# Design review: a minibinder against a DUF3501 family protein

The target was a DUF3501 family protein, or possibly one domain of it.

Target sequence: MQEIRSEEIIPPENFEKQREEATRKIIEIKKTRRVETKTFSFLFESRDTVMNQINEMVFIEKVKDPEEIRRLIDVYSDLLPRPDTFSVSMFIEFRDERQMAAEMPKLTGIENTVYLSFDGHELKATPEEGRSTEVLESTLQYLKFHFNRVLADQFRSAENVYIETRKPGYSEAGKISGPLLQQLKSELTV

Its site combined a helical face, where acidic and basic side chains surrounded nonpolar ones, with neighbouring strands and a largely acidic loop. The starting binder had 88 residues and approached the site with three helices and a loop.

Starting sequence: GVEEDKKQIKKDKKTFKETKKEYLKVILRPLSEVPAEEIDAVMEKIHELFKALLPLVDSKDKNVKRNSKRMIFLLPHKYDQLVAKKAQ

The two are predicted to dock like this:
Amino acid sequence: MQEIRSEEIIPPENFEKQREEATRKIIEIKKTRRVETKTFSFLFESRDTVMNQINEMVFIEKVKDPEEIRRLIDVYSDLLPRPDTFSVSMFIEFRDERQMAAEMPKLTGIENTVYLSFDGHELKATPEEGRSTEVLESTLQYLKFHFNRVLADQFRSAENVYIETRKPGYSEAGKISGPLLQQLKSELTV
Amino acid sequence: GVEEDKKQIKKDKKTFKETKKEYLKVILRPLSEVPAEEIDAVMEKIHELFKALLPLVDSKDKNVKRNSKRMIFLLPHKYDQLVAKKAQ
Repeated sequence: MQEIRSEEIIPPENFEKQREEATRKIIEIKKTRRVETKTFSFLFESRDTVMNQINEMVFIEKVKDPEEIRRLIDVYSDLLPRPDTFSVSMFIEFRDERQMAAEMPKLTGIENTVYLSFDGHELKATPEEGRSTEVLESTLQYLKFHFNRVLADQFRSAENVYIETRKPGYSEAGKISGPLLQQLKSELTV
Repeated sequence: GVEEDKKQIKKDKKTFKETKKEYLKVILRPLSEVPAEEIDAVMEKIHELFKALLPLVDSKDKNVKRNSKRMIFLLPHKYDQLVAKKAQ
């Protein structure tokens, strides 16, 4: 995956002119790269989704200071997928505060139960290093799937691919198919 | 020097603690519970959170540095949700 350069970041005044079209494009990209289960949504991050988040923050915050731009790039580059690694943002959304209060305590550790399943093979997600100190901070988790060559070969050959949670009460699966599956296979070049 | 670093770390920890409190109110508030008339105010709060967090990604306190990066990750996702709701 090519590193992100400061020259690629769109200045706020230029991005305003492009924002409607850029927004439309990124919605379609995220729609393709999002897998939903009953409780969760998983976004398979790409260079495009990461670049969009940087450009959005630069626009929203009117960032012009080169040092601040470098800090943003540093922050968001942690989300870039690599040739041997998928990067996934895992989201939980609640209808209201009542549902959140009832379900959040049951979701402690959910990030440690996420797997890719592909034709009888499996790969466990690695959650972001460090730990949440409070359950309420767990509505977005960053996950990595680290492939070795054997697992990558198995994934590229797979027809039945799922992302799964395996926690009692929250054992859920989302099928990965169509354009997303083909994109992930082509991005995995280990 | 060392005394300046310790003073800055103490300031960083104070800023981080105050910012985290407000961050949780924003991030954990379900989108369905944000009335249309409050959307702009919540979006402005996200701006304030960003301004407070961004310098902290260079903090010499490892916990502040790591958690500030993590908290910044979430801001654009929440902001996008509010933009989409406002357009309804």

All structures and changes in binding were computed, not measured. Each variant was made from the incumbent, the best design at that point.

## 1. R70L

Binder R70, in helix 3, formed a salt bridge with target E128. Relative to the incumbent, R70L reduced predicted binding and was dropped. Leucine lay against target R131 and Y142 instead, which apparently did not repay the lost charge pair in this background.

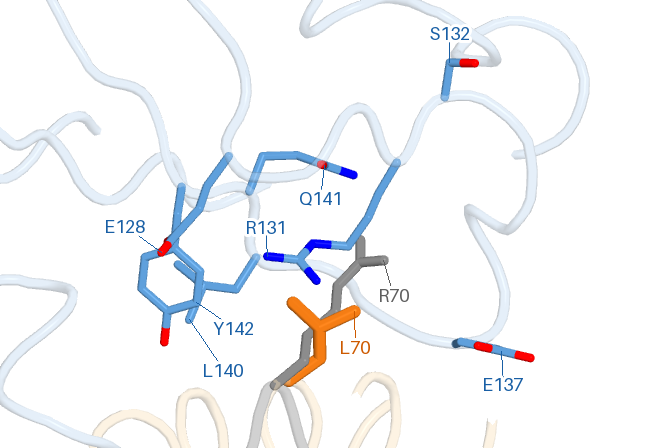
R70L near target E128, R131 and Y142, with the old side chain gray, the new one orange and target residues blue. Only one of the repeated predictions is pictured each time, with dashes for its possible hydrogen bonds; a bond that most other predictions lack is treated as absent in the text.

## 2. H77T

Binder H77, in helix 3, hydrogen-bonded to target Q53 and touched target F91. Next to the incumbent, the H77T variant was predicted to bind better, and it took over. Threonine only grazed Q53, so new contacts did not explain the gain. The smaller side chain may have relieved crowding.

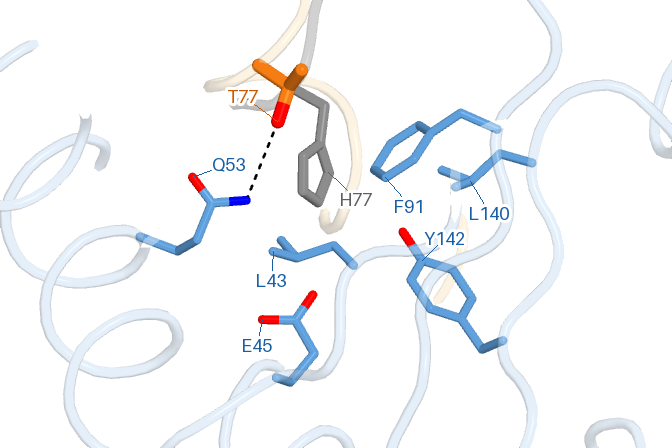
H77T with target Q53, F91 and L140.

## 3. F73R

Binder F73, in helix 3, rested among target V75, Y76, L79 and Y142. F73R appeared to leave modelled affinity higher and was carried forward. Arginine kept those neighbours while adding a salt bridge to target E128 and a hydrogen bond to the V75 backbone. Its hydrocarbon stem probably stood in for the ring while its charged tip reached polar partners.

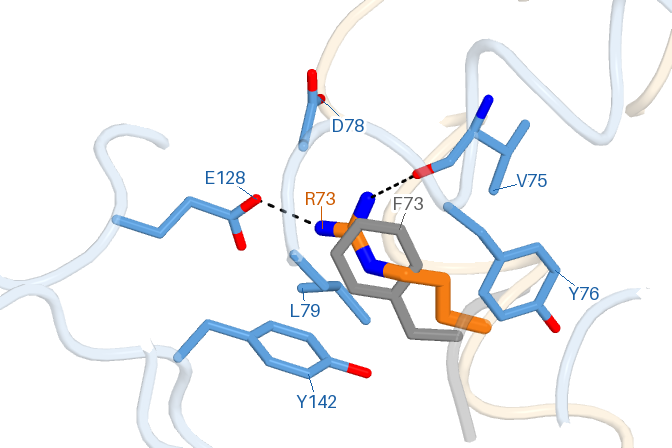
F73R with target V75, Y76, L79, E128 and Y142.

## 4. V57L

Binder V57, in helix 2, sat against target R71 and V75. With V57L made, binding was expected to be far poorer, so valine stayed. Leucine touched the same residues, but the binder shifted, losing hydrogen bonds to target E97 and a salt bridge to target E68. The position probably lacked room for a longer side chain.

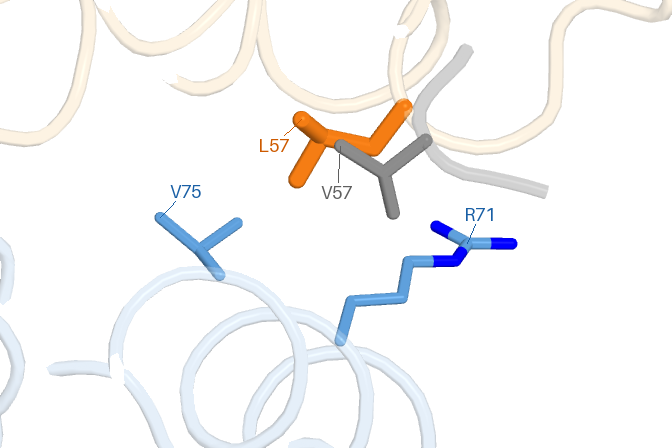
V57L with target R71 and V75.

## 5. H47R

Binder H47, in helix 2, hydrogen-bonded to target E61. As a result of H47R, computed affinity decreased, and histidine was retained. Arginine touched E61 but formed neither that hydrogen bond nor a salt bridge, suggesting that geometry counted for more than opposite charge.

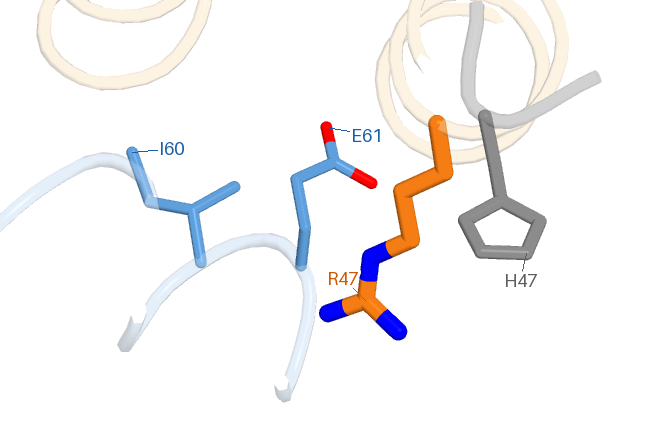
H47R with target I60 and E61.

## 6. K14E and F50M

Binder K14, in helix 1, had no lasting target contact, while F50, in helix 2, met target M57, E61, V63 and L72. The binder bearing K14E and F50M performed like the incumbent in prediction, and neither substitution was kept. Glutamate also made no lasting contact, and methionine retained only M57 and E61. The ring seemed dispensable, although the substitutions were not tested separately.

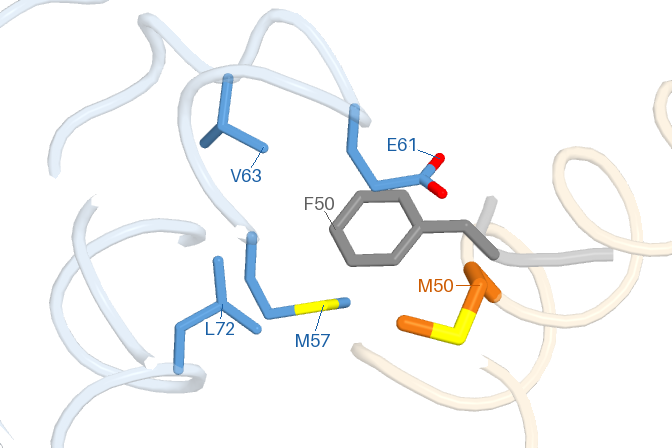
F50M with target M57, E61, V63 and L72.

## 7. R70L and P76K

In helix 3, binder R70 now hydrogen-bonded to target Q141, and binder P76 touched target M57. Together, R70L and P76K improved predicted binding, and both entered the incumbent. Leucine nestled against target R131, V135 and Y142, while lysine hydrogen-bonded to target Q53 and lay along target M57 and I60. Replacing proline may also have steadied the helix, but this variant alone could not divide the credit.

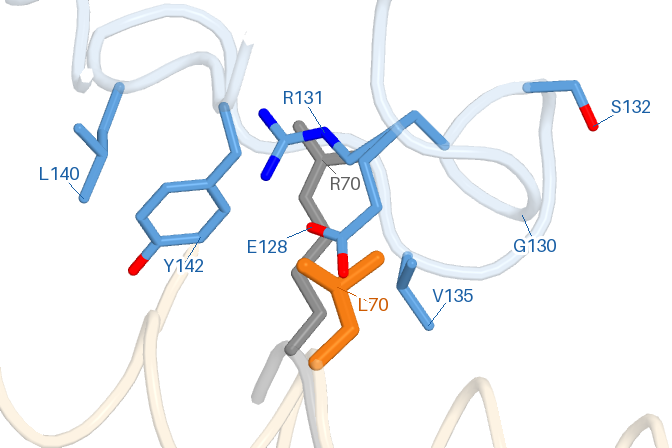
R70L with target E128, R131, V135 and Y142.

## 8. Y79F

Binder Y79, in helix 3, leaned on target I60. Beside the incumbent, the Y79F variant was modelled to bind about equally well and was not adopted. Phenylalanine preserved the contact, implying that the hydroxyl contributed little.

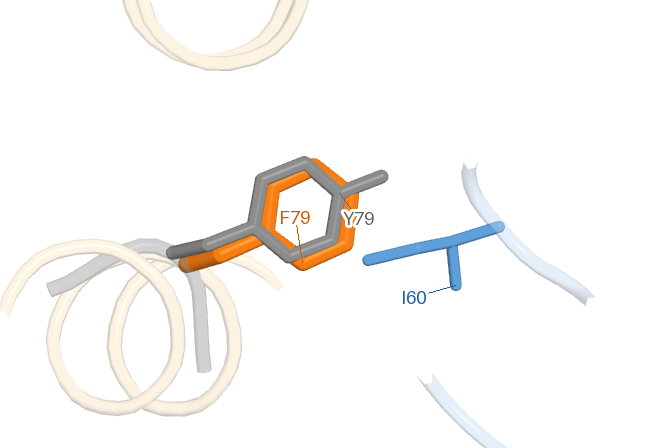
Y79F with target I60.

## 9. K69R

Binder K69, in helix 3, formed salt bridges with target D74 and D78 and touched target V75. K69R seemed to leave predicted affinity lower and was discarded. Arginine kept V75 but lost both bridges. Although the charge was unchanged, its broader, longer head probably fitted the aspartates less well.

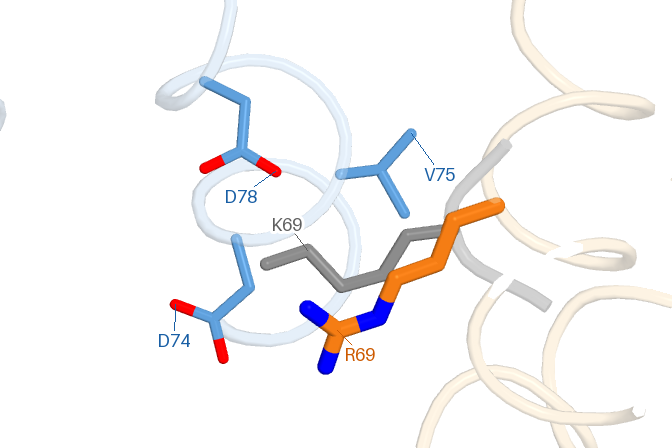
K69R with target D74, V75 and D78.

## 10. L70R

Binder L70 lay against target R131, V135 and Y142, and L70R restored the starting residue. With this substitution, binding was expected to be comparable, so leucine stayed. Arginine paired with target E128 and hydrogen-bonded to the R131 backbone.

Because binder K76 remained, this result pointed to P76K as the main source of the gain in variant 7. Arginine's earlier advantage at position 70 may have faded because binder R73 also engaged E128.

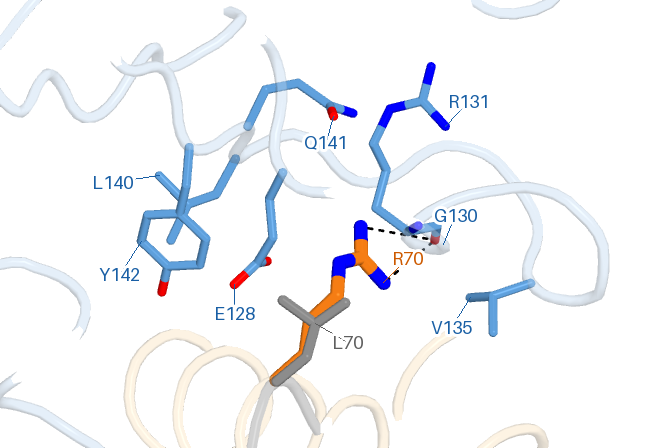
L70R with target E128, R131, V135 and Y142.

## 11. E33D

Binder E33, in the loop after helix 1, only brushed target E97. Following E33D, computed affinity held, and the incumbent stood. Aspartate sat near the like charge of E97, but any repulsion was apparently too weak to matter.

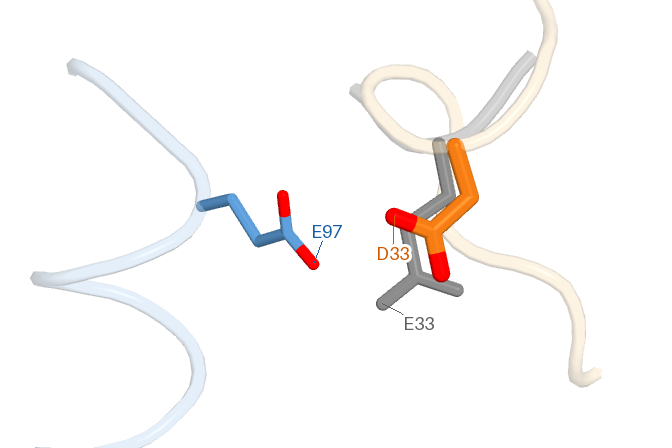
E33D with target E97.

## 12. N67D

Binder N67, in helix 3, made glancing contact with target G130, E134 and V135. The binder bearing N67D was predicted to perform like the incumbent and was set aside. Aspartate skimmed only G130, consistent with a peripheral position.

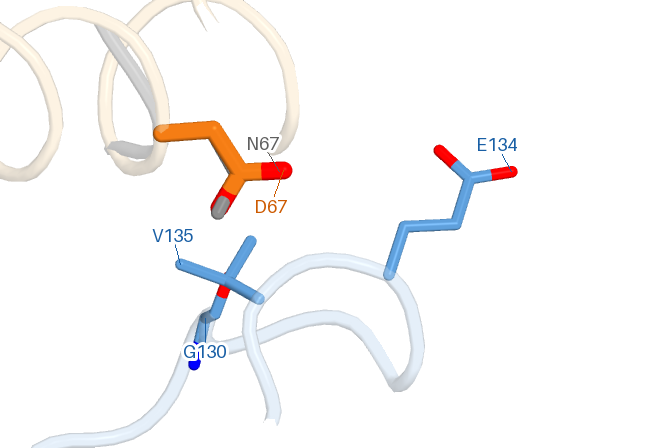
N67D with target G130, E134 and V135.

## 13. S32N

Binder S32, in the loop, touched and hydrogen-bonded to target E97. S32N did essentially nothing to predicted binding, and serine remained. Asparagine stayed against E97 without the hydrogen bond, which suggested that the bond was worth little.

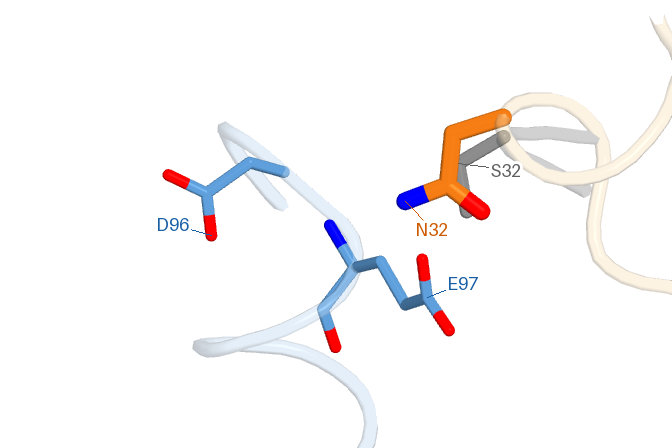
S32N with target D96 and E97.

## 14. K20L

Binder K20, in helix 1, formed a salt bridge with target E134. Compared with the incumbent, the K20L variant was computed to bind about as well and was not kept. Leucine scarcely reached E134. The lost pair may have been exposed to water, which weakens such attractions.

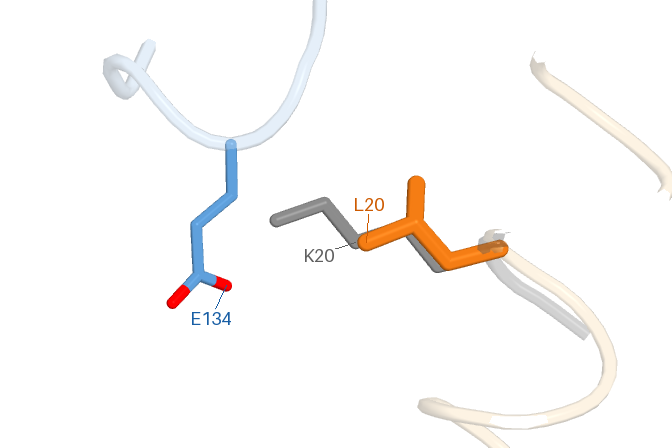
K20L with target E134.

## 15. D58L

Binder D58, in helix 2, formed salt bridges with target R70 and R71 while lying near the target's acidic E67 and D74. D58L appeared to leave modelled affinity lower, so aspartate stayed. Leucine merely touched R71. Losing the bridges probably outweighed any relief from the nearby negative charges.

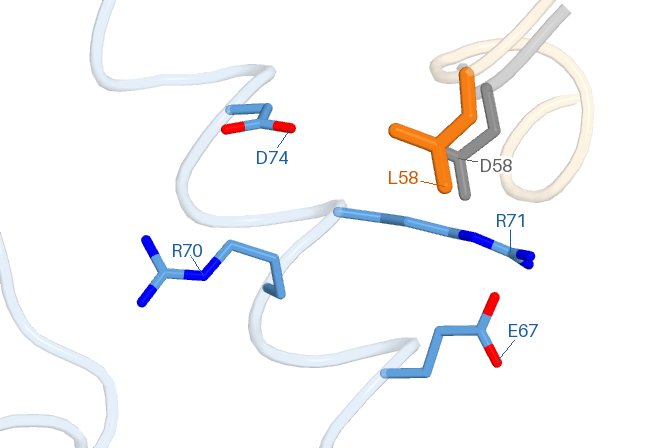
D58L with target E67, R70, R71 and D74.

## The resulting design

The best design overall was variant 7, which carried R70L, F73R, P76K and H77T. It was predicted to bind far better than the starting design, and its interface was modelled with confidence.

Final sequence: GVEEDKKQIKKDKKTFKETKKEYLKVILRPLSEVPAEEIDAVMEKIHELFKALLPLVDSKDKNVKRNSKLMIRLLKTKYDQLVAKKAQ

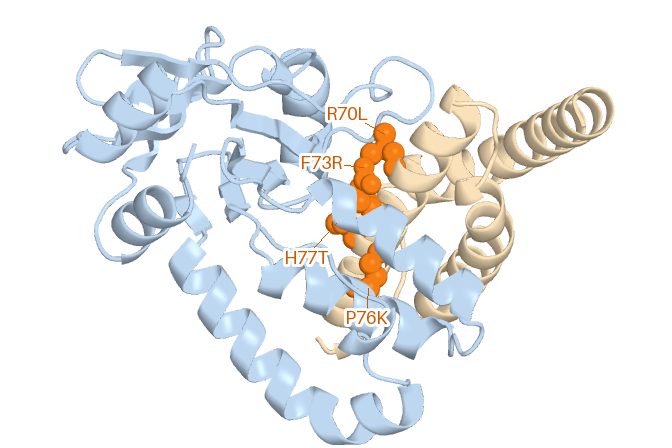
The final complex, with the target pale blue, the binder pale orange and side chains that differ from the start as orange spheres.

## What the target wanted from a binder

The predicted gains all came from binder helix 3, where long basic side chains could combine nonpolar contact with polar bonds. The predictions favored arginine at 73, lying across target V75, Y76, L79 and Y142 and reaching target D78 and E128. They also favored lysine over proline at 76, beside target Q53, M57 and I60, and the smaller threonine over histidine at 77. Once these were present, binder position 70 accepted leucine or arginine.

Along the target's helical face, the predictions favored keeping binder K69 for target D74 and D78, binder D58 for target R70 and R71, and binder H47 for target E61. Binder position 57 was best left as a compact valine. Binder L54, I72 and L74 added nonpolar contacts but were never varied.

The substitutions tried at binder positions 20, 32, 33, 67 and 79, and jointly at 14 and 50, made little predicted difference. The changes to avoid were added bulk at 57 above all, removal of the acid at 58, and arginine at 47 or 69, where a nearby opposite charge did not guarantee a salt bridge.